# Shaping a nanobody against a plasmid stability protein-like protein

The target, a plasmid stability protein-like protein from Rickettsiaceae: MKYLLDTNVVSEIQKKKSNSQVAAWFSIIHSSQLYLSCITIGEIRKGISKLAKKDKIASLKLEKWLERIIIDYNERILNIDKEICEEWGELMSIDSTNAIDALIAAQAKQSNMILVTRNIKHYNMFNIKIFDPFN

The starting binder, a 119-residue nanobody: QLQLVESGGGLVQAGGSLRLSCTASGRIYVSGWFRQGPGKEREFVALINYNDDPTYYADSVKGRFTISRDNAKNTLYLQMNSLKSEDTAVYYCAAFRESENALIIKFYWGKGTRVTVSS

Computed backbone of the complex, before any changes:
């Protein structure tokens, strides 16, 4: 099985003291089964850029973390191509409340992956497999 | 709701063997064993996939423990050989599968079975 992680899940598994249920699930998953959206890279970069305005030293720690994520996941970071965009359009016709959530859902659907998120109700209308590792 | 019931725990001398069983109320896919020793966090022991050859073991149990499954009986096994005092723990069966909503995946836990290894 292949898993597409949302940003909150990636953040949780990188903590020193992560949620015990998340840690238990992560302990049984091979790294080759874990995928990220390229959107997640953008969301992390947004957080780094905002933090750099307030706390430069803390932003440098997040910069190193992002560099490690890109190296570790490498080819397992999903791009957005025309097929993803067509699926995105269909999902937006169902629910357009959050275009980014629909785009991540389109990636999970096209790649036949389980979306790993704590926000099940943000995605349960898109007819995709969902797992909440915090519950 | 999927239910998991462990059995086969007990008191055993160091160097001895035990076989744990976990009977599921339904089909299981990814399944495995975890344990929690006195004053410790729950830790991974072993994993088996339903449609996959790979089995995976914690380094502390490799070569001593063997996980297996009987799909016809919905039963997961853990054969524990060459037991050590540090293997003393409550052993939990776990399964990862679809809920009643086939699109919602859940992690299911048994109640545990106690294993005590005396020296």
């Amino acid at each position: 099985m292949k898993y597409l992680l949302d940003t909150n899940v990636v953040s949780e598994i990188q903590k020193k003291k992560s949620n015990s249920q998340v840690a238990a699930w992560f302990s049984i998953i091979h790294s080759s089964q874990l995928y990220l959206s390229c959107i997640t890279i953008g969301e992390i970069r947004k957080g780094i850029s905002k933090l750099a305005k307030k706390d430069k030293i803390a932003s440098l720690k997040l910069e190193k973390w992002l560099e490690r994520i890109i190296i570790d996941y490498n080819e397992r970071i999903l791009n957005i191509d025309k097929e993803i965009c067509e699926e995105w359009g269909e999902l937006m016709s169902i629910d357009s409340t959050n275009a980014i959530d629909a785009l991540i859902a389109a990636q999970a659907k096209q790649s036949n992956m389980i979306l790993v998120t704590r926000n099940i109700k943000h995605y349960n209308m898109f007819n995709i497999k969902i797992f909440d590792p915090f519950n | 709701q999927l239910q998991l019931v462990e059995s086969g725990g007990g008191l055993v001398q160091a160097g001895g063997s035990l076989r744990l069983s976990c009977t599921a109320s339904g089909r299981i896919y990814v399944s495995g064993w975890f344990r929690q020793g006195p004053g410790k966090e729950r830790e991974f022991v072993a994993l088996i996939n339903y449609n996959d050859d790979p089995t995976y073991y914690a380094d502390s149990v490799k070569g001593r423990f063997t996980i297996s499954r009987d799909n016809a009986k919905n039963t997961l096994y853990l054969q524990m050989n060459s037991l050590k005092s540090e293997d003393t723990a409550v052993y939990y069966c776990a399964a990862f599968r679809e809920s009643e909503n086939a699109l919602i995946i859940k992690f299911y836990w048994g109640k545990g079975t106690r294993v005590t290894v005396s020296s």

The site on the target combines a helix carrying Q21, A24, W25 and I28, strand residues M1, Y3 and I114, and a loop that includes N127 through F131. Much of this surface is hydrophobic.

All structures here are modeled, so every effect on binding is a prediction rather than a measurement. Numbering runs sequentially along each chain, without an antibody scheme, and residues belong to the binder unless labelled as the target's. Each trial is built on and compared with the running best, initially the starting design, which has no reliable pose on the target.

## The CDR3 loop

Q: Does F96G/I105M, in the third binding loop (CDR3), improve the fit to the target?

A: No, predicted binding worsens. Glycine removes an aromatic ring and methionine replaces a branched side chain with a flexible one, but neither design docks reliably enough to show why this fares worse.

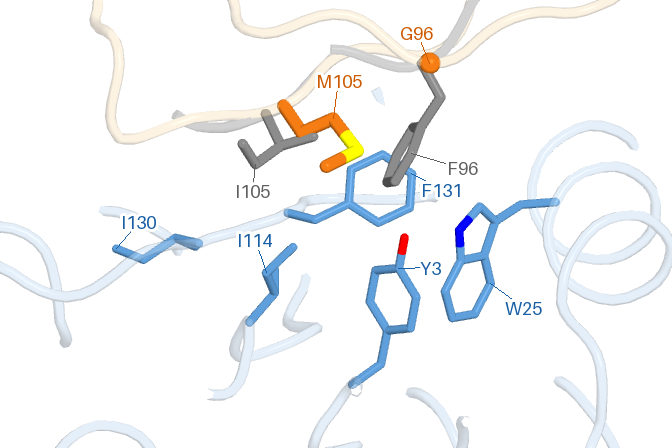
F96G/I105M, with old side chains in gray, new ones in orange, and target Y3, W25, I114, I130 and F131 in blue. The close-ups each come from a single predicted structure, whose polar contacts are dashed; the text follows the consensus of the predictions, so the two can differ.

Q: What would you expect from E98W?

A: Expect weaker binding. A large aromatic replaces a negative charge in CDR3, and the pose stays uncertain, leaving no contacts to interpret.

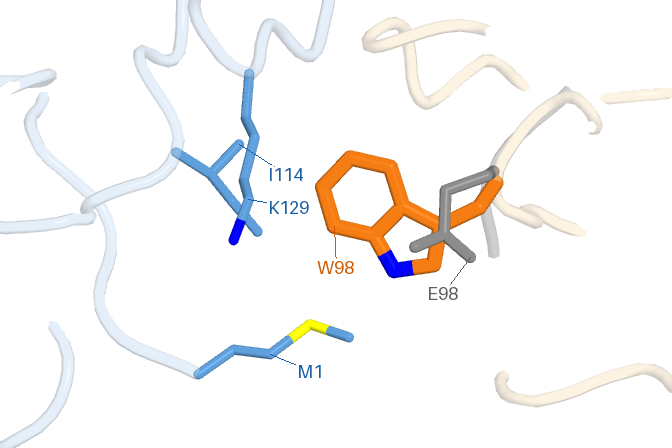
E98W with target M1, I114 and K129.

Q: Quick question: does I105R make the nanobody bind better?

A: No, it is predicted to bind worse. With a positive charge in place of a hydrophobic side chain, the binder still finds no settled position.

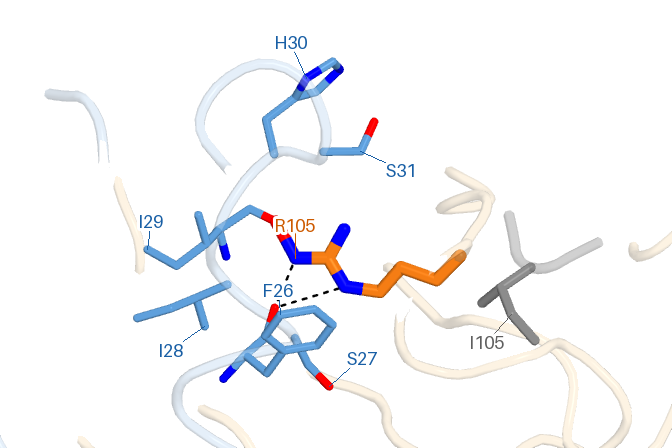
I105R with target F26 through S31, the old binder laid onto the new pose.

Q: Does F96R improve complementarity with the target?

A: No, computed binding worsens. Like glycine, arginine removes the ring at 96, which hints that the ring is useful, though there is no trustworthy pose to confirm it.

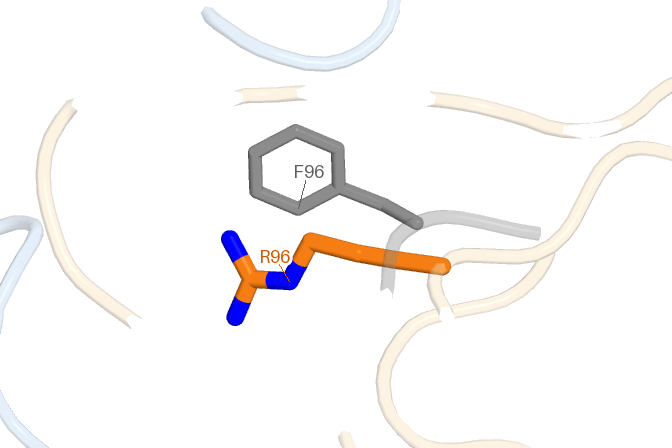
F96R, the old binder laid onto the new pose, with no target residue close enough to draw.

Q: What would you expect if I105F were applied?

A: Expect much stronger binding. A defined pose emerges, with F105 resting against target M1, I114, K129 and F131 while its backbone hydrogen-bonds to that of target I130. A broad, rigid ring probably fills this largely hydrophobic patch in a way isoleucine and arginine cannot. This becomes the running best.

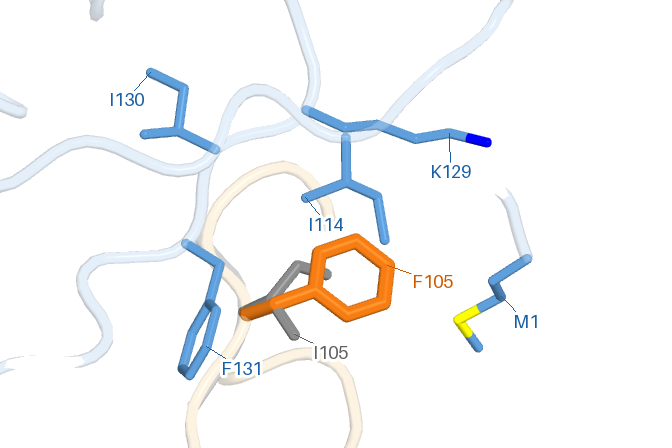
I105F with target M1, I114, K129, I130 and F131.

## The target's loop and helix

Q: Does L47Y/L103V make the binder hold on better?

A: No, predicted binding stays about the same, and the pair is not kept. Framework position 47 touches target I28 with either side chain, and V30 gains contact there. In CDR3, the shorter V103 loses target K129 but keeps target N127 and I128, plus its backbone hydrogen bond to target I130. That bond needs no particular side chain, which may explain the tolerance.

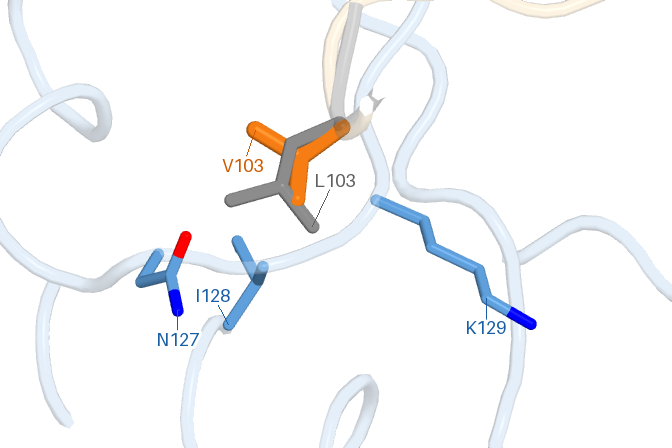
L103V with target N127, I128 and K129.

Q: Does V30I, in CDR1, improve the fit?

A: No, modeled binding is essentially unchanged, so V30 stays. Both side chains only graze target I28, while F96 loses contact with target I114.

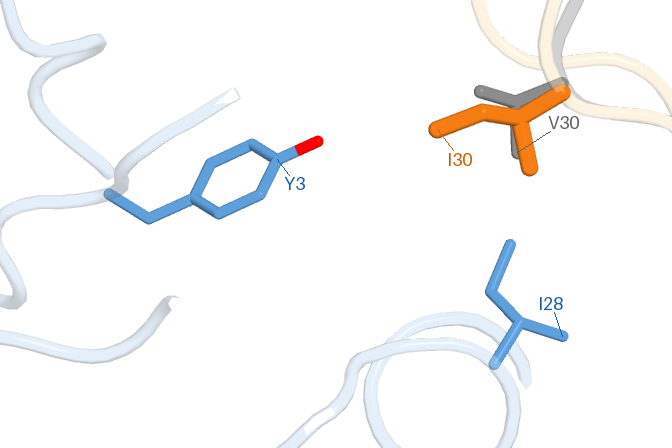
V30I with target Y3 and I28.

Q: What would you expect from I28V/F107W?

A: Expect stronger binding. The binder's own position 28, in CDR1, makes no lasting contact before or after. In CDR3, F107 lay against target A24, I28 and F131, whereas W107 meets target Q21, W25 and F131.

The pose shifts too. Y29 gains target M1, F34 gains target Q21, F44 moves from target I28 to A24, and F96 loses target M1 and I114. The larger ring may bridge the target's helix and loop better, but this trial cannot separate the replacements. Both carry forward.

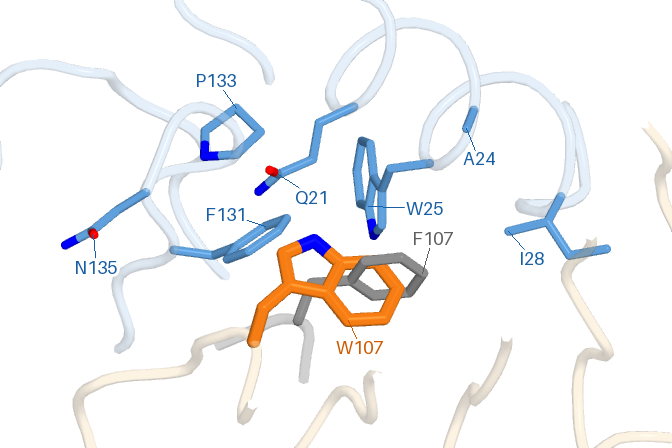
F107W with target Q21, A24, W25, I28 and F131.

Q: Quick question: does N49R/W107F help binding?

A: No, it is predicted to bind worse and is dropped. In CDR2, R49 keeps the hydrogen bond N49 made to the backbone of target I28 but loses the packing against that residue. F107 trades target Q21 and W25 for target A24 and I28, and the pose shifts, taking F44 and L47 off target A24. Either replacement could be responsible.

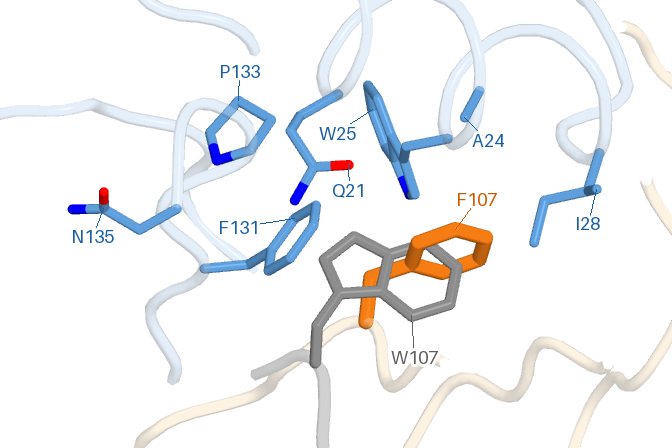
W107F with target Q21, A24, W25, I28 and F131.

## CDR2 and its neighboring loops

Q: Does N49R alone improve complementarity?

A: No, predicted binding worsens, so N49 stays. Arginine retains both the hydrogen bond and the packing with target I28, and Y56 gains contact there, but F96 loses target Y3. The longer side chain may disturb how the binder sits.

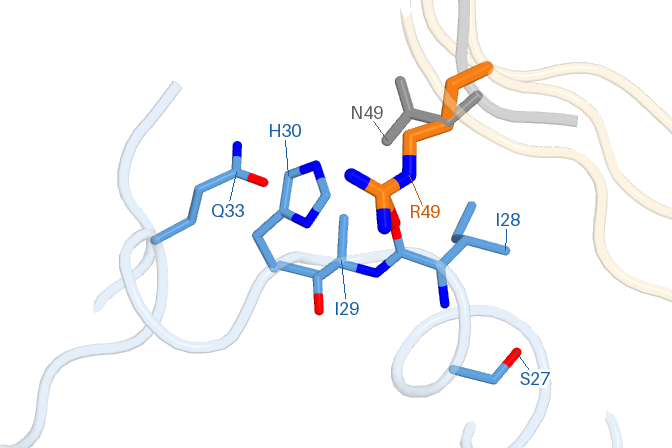
N49R with target S27, I28, I29, H30 and Q33.

Q: What would you expect from P54S, also in CDR2?

A: Expect stronger binding. Proline and serine each only brush target I28, so the contacts do not explain the gain. Freeing the backbone from proline's ring might let the loop relax. S54 joins the running best.

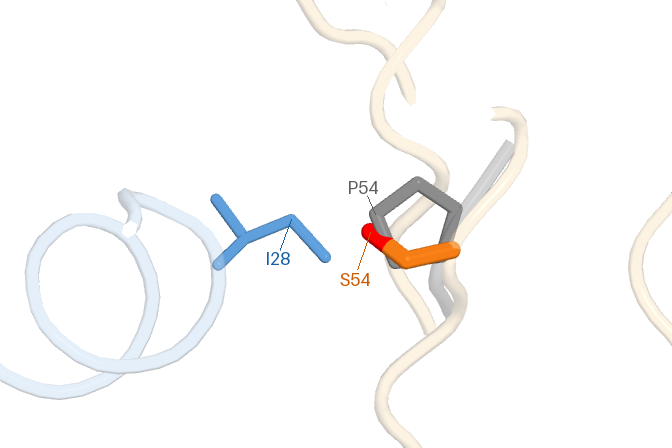
P54S with target I28.

Q: Does Y29V/I104M make the nanobody bind better?

A: No, computed binding falls sharply, and the pair is discarded. In CDR1, V29 still touches target M1, as tyrosine did. In CDR3, I104 lay against target I120 and I130, but methionine keeps only the former. A looser hold on the target's loop, the smaller side chain at 29, or both could be the cause.

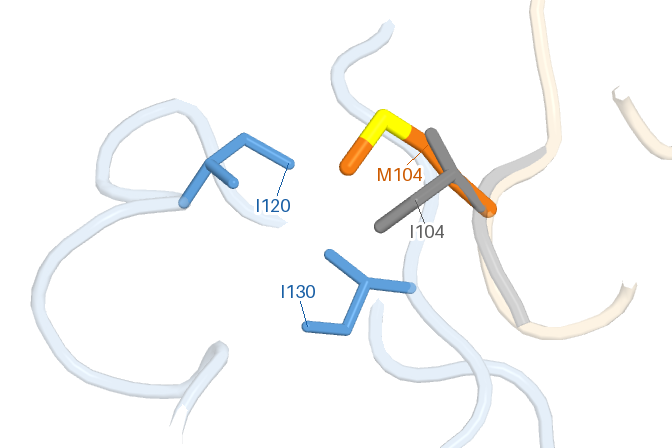
I104M with target I120 and I130.

Q: With S54 in place, does N49R improve the fit?

A: No, modeled binding worsens, and N49 remains. Arginine keeps the bond to the backbone of target I28 and adds a hydrogen bond and packing with target H30. However, it stops packing against target I28, and F96 again loses target Y3. The new contacts apparently do not repay the lost ones.

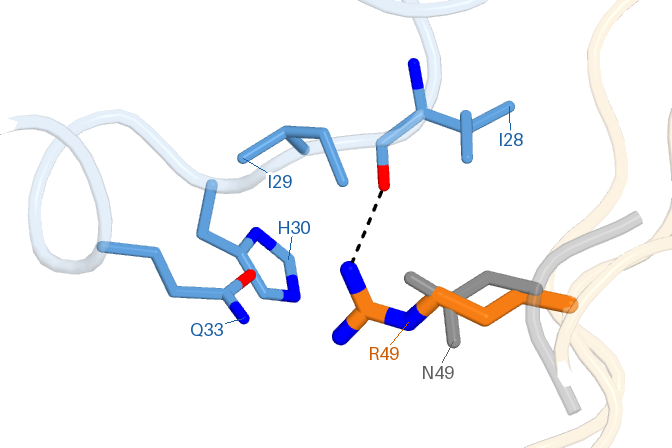
N49R with target I28, I29, H30 and Q33.

Q: What would you expect if V30I/I48L were applied?

A: Expect stronger binding. I30 sits against target I28 as valine did, while position 48, at the start of CDR2, goes from grazing that residue to no stable contact. These contacts offer no clear explanation. V30I alone made little difference on an earlier design, so the gain may come from L48 or from the combination. Both are kept.

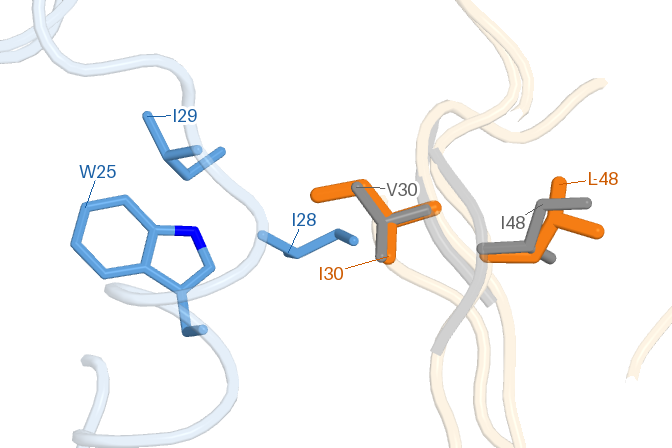
V30I/I48L with target W25, I28 and I29.

## The helix end and the target's aromatic residues

Q: Quick question: does N49R/W107F help this running best?

A: No, it is predicted to bind far worse and is set aside. R49 keeps its hydrogen bond to target I28 without the packing. F107 touches target I28 and F131 but gives up target Q21 and W25. The framework contacts rearrange, with F44 and L47 leaving target A24, and a new salt bridge from E41 to target K17 does not appear to compensate.

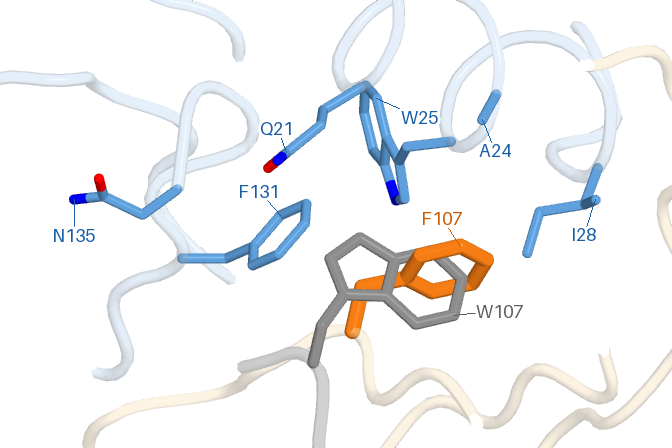
W107F with target Q21, A24, W25, I28 and F131.

Q: Does N49R improve complementarity if W107 is left in place?

A: No, predicted binding worsens, and the running best stands. R49 preserves asparagine's contacts with target I28 and adds a hydrogen bond to target H30, while Y56 loses target A24. The drop is smaller than in the previous trial, which differs only by W107F, so tryptophan looks valuable in its own right.

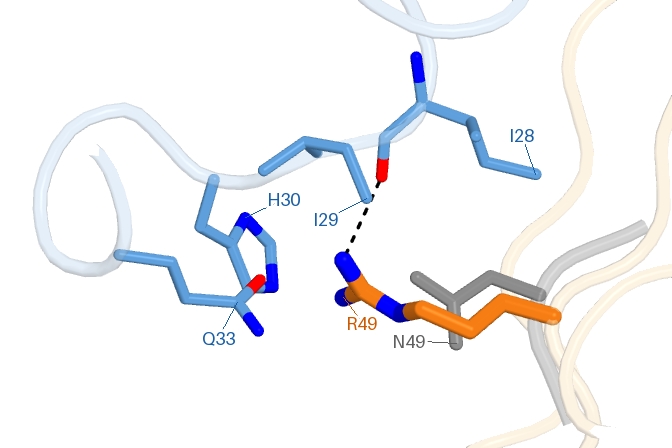
N49R with target I28, I29, H30 and Q33.

Q: What would you expect from N49D/F96L?

A: Expect much weaker binding. D49 still touches target I28 but loses the hydrogen bond to its backbone, plausibly because aspartate lacks asparagine's amide donor. L96 keeps target F131 but no longer reaches target Y3. Elsewhere I30 loses target I28, though Y56 and F105 gain contacts. The two replacements cannot be judged separately, and neither is kept.

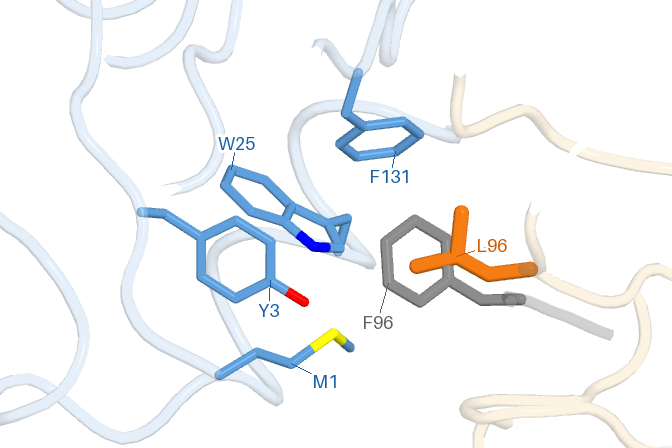
F96L with target M1, Y3, W25 and F131.

## The whole interface

The best design overall carries I28V/V30I/I48L/P54S/I105F/F107W. It has a confidently modeled interface and is predicted to bind far better than the start.

Its sequence: QLQLVESGGGLVQAGGSLRLSCTASGRVYISGWFRQGPGKEREFVALLNYNDDSTYYADSVKGRFTISRDNAKNTLYLQMNSLKSEDTAVYYCAAFRESENALIFKWYWGKGTRVTVSS

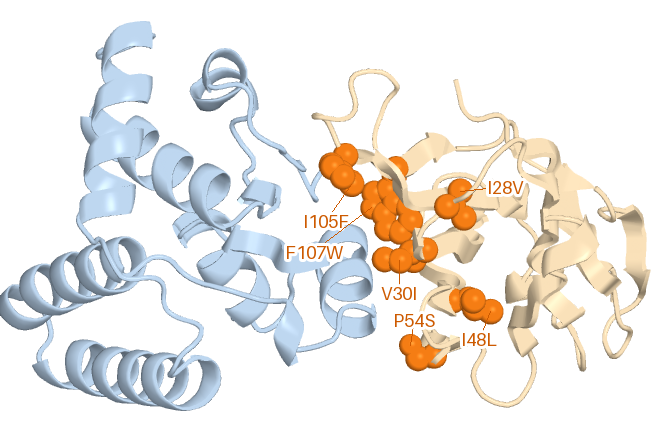
The final complex, with the target in pale blue, the binder in pale orange, and side chains that differ from the start as orange spheres.

## What this target wants from a binder

The predictions favor aromatic side chains in CDR3: phenylalanine at 105 against target M1, I114, K129 and F131, and tryptophan at 107 spanning target Q21, W25 and F131. F96, against target Y3 and F131, also looks worth keeping. Positions 103 and 105 pair with the backbone of target I130, while I104 supplies hydrophobic contact between them.

Along the helix, the models favor hydrophobic cover for target A24 and I28, provided by I30, F44, L47 and Y56, and a compact, neutral asparagine at 49 to bond with the target's backbone. Positions with little contact matter too, as P54S and V30I/I48L suggest.

The predictions argue against arginine at 49, even when it adds contacts, and against shrinking W107 to phenylalanine. They also strongly disfavor Y29V/I104M and N49D/F96L, each judged only as a pair.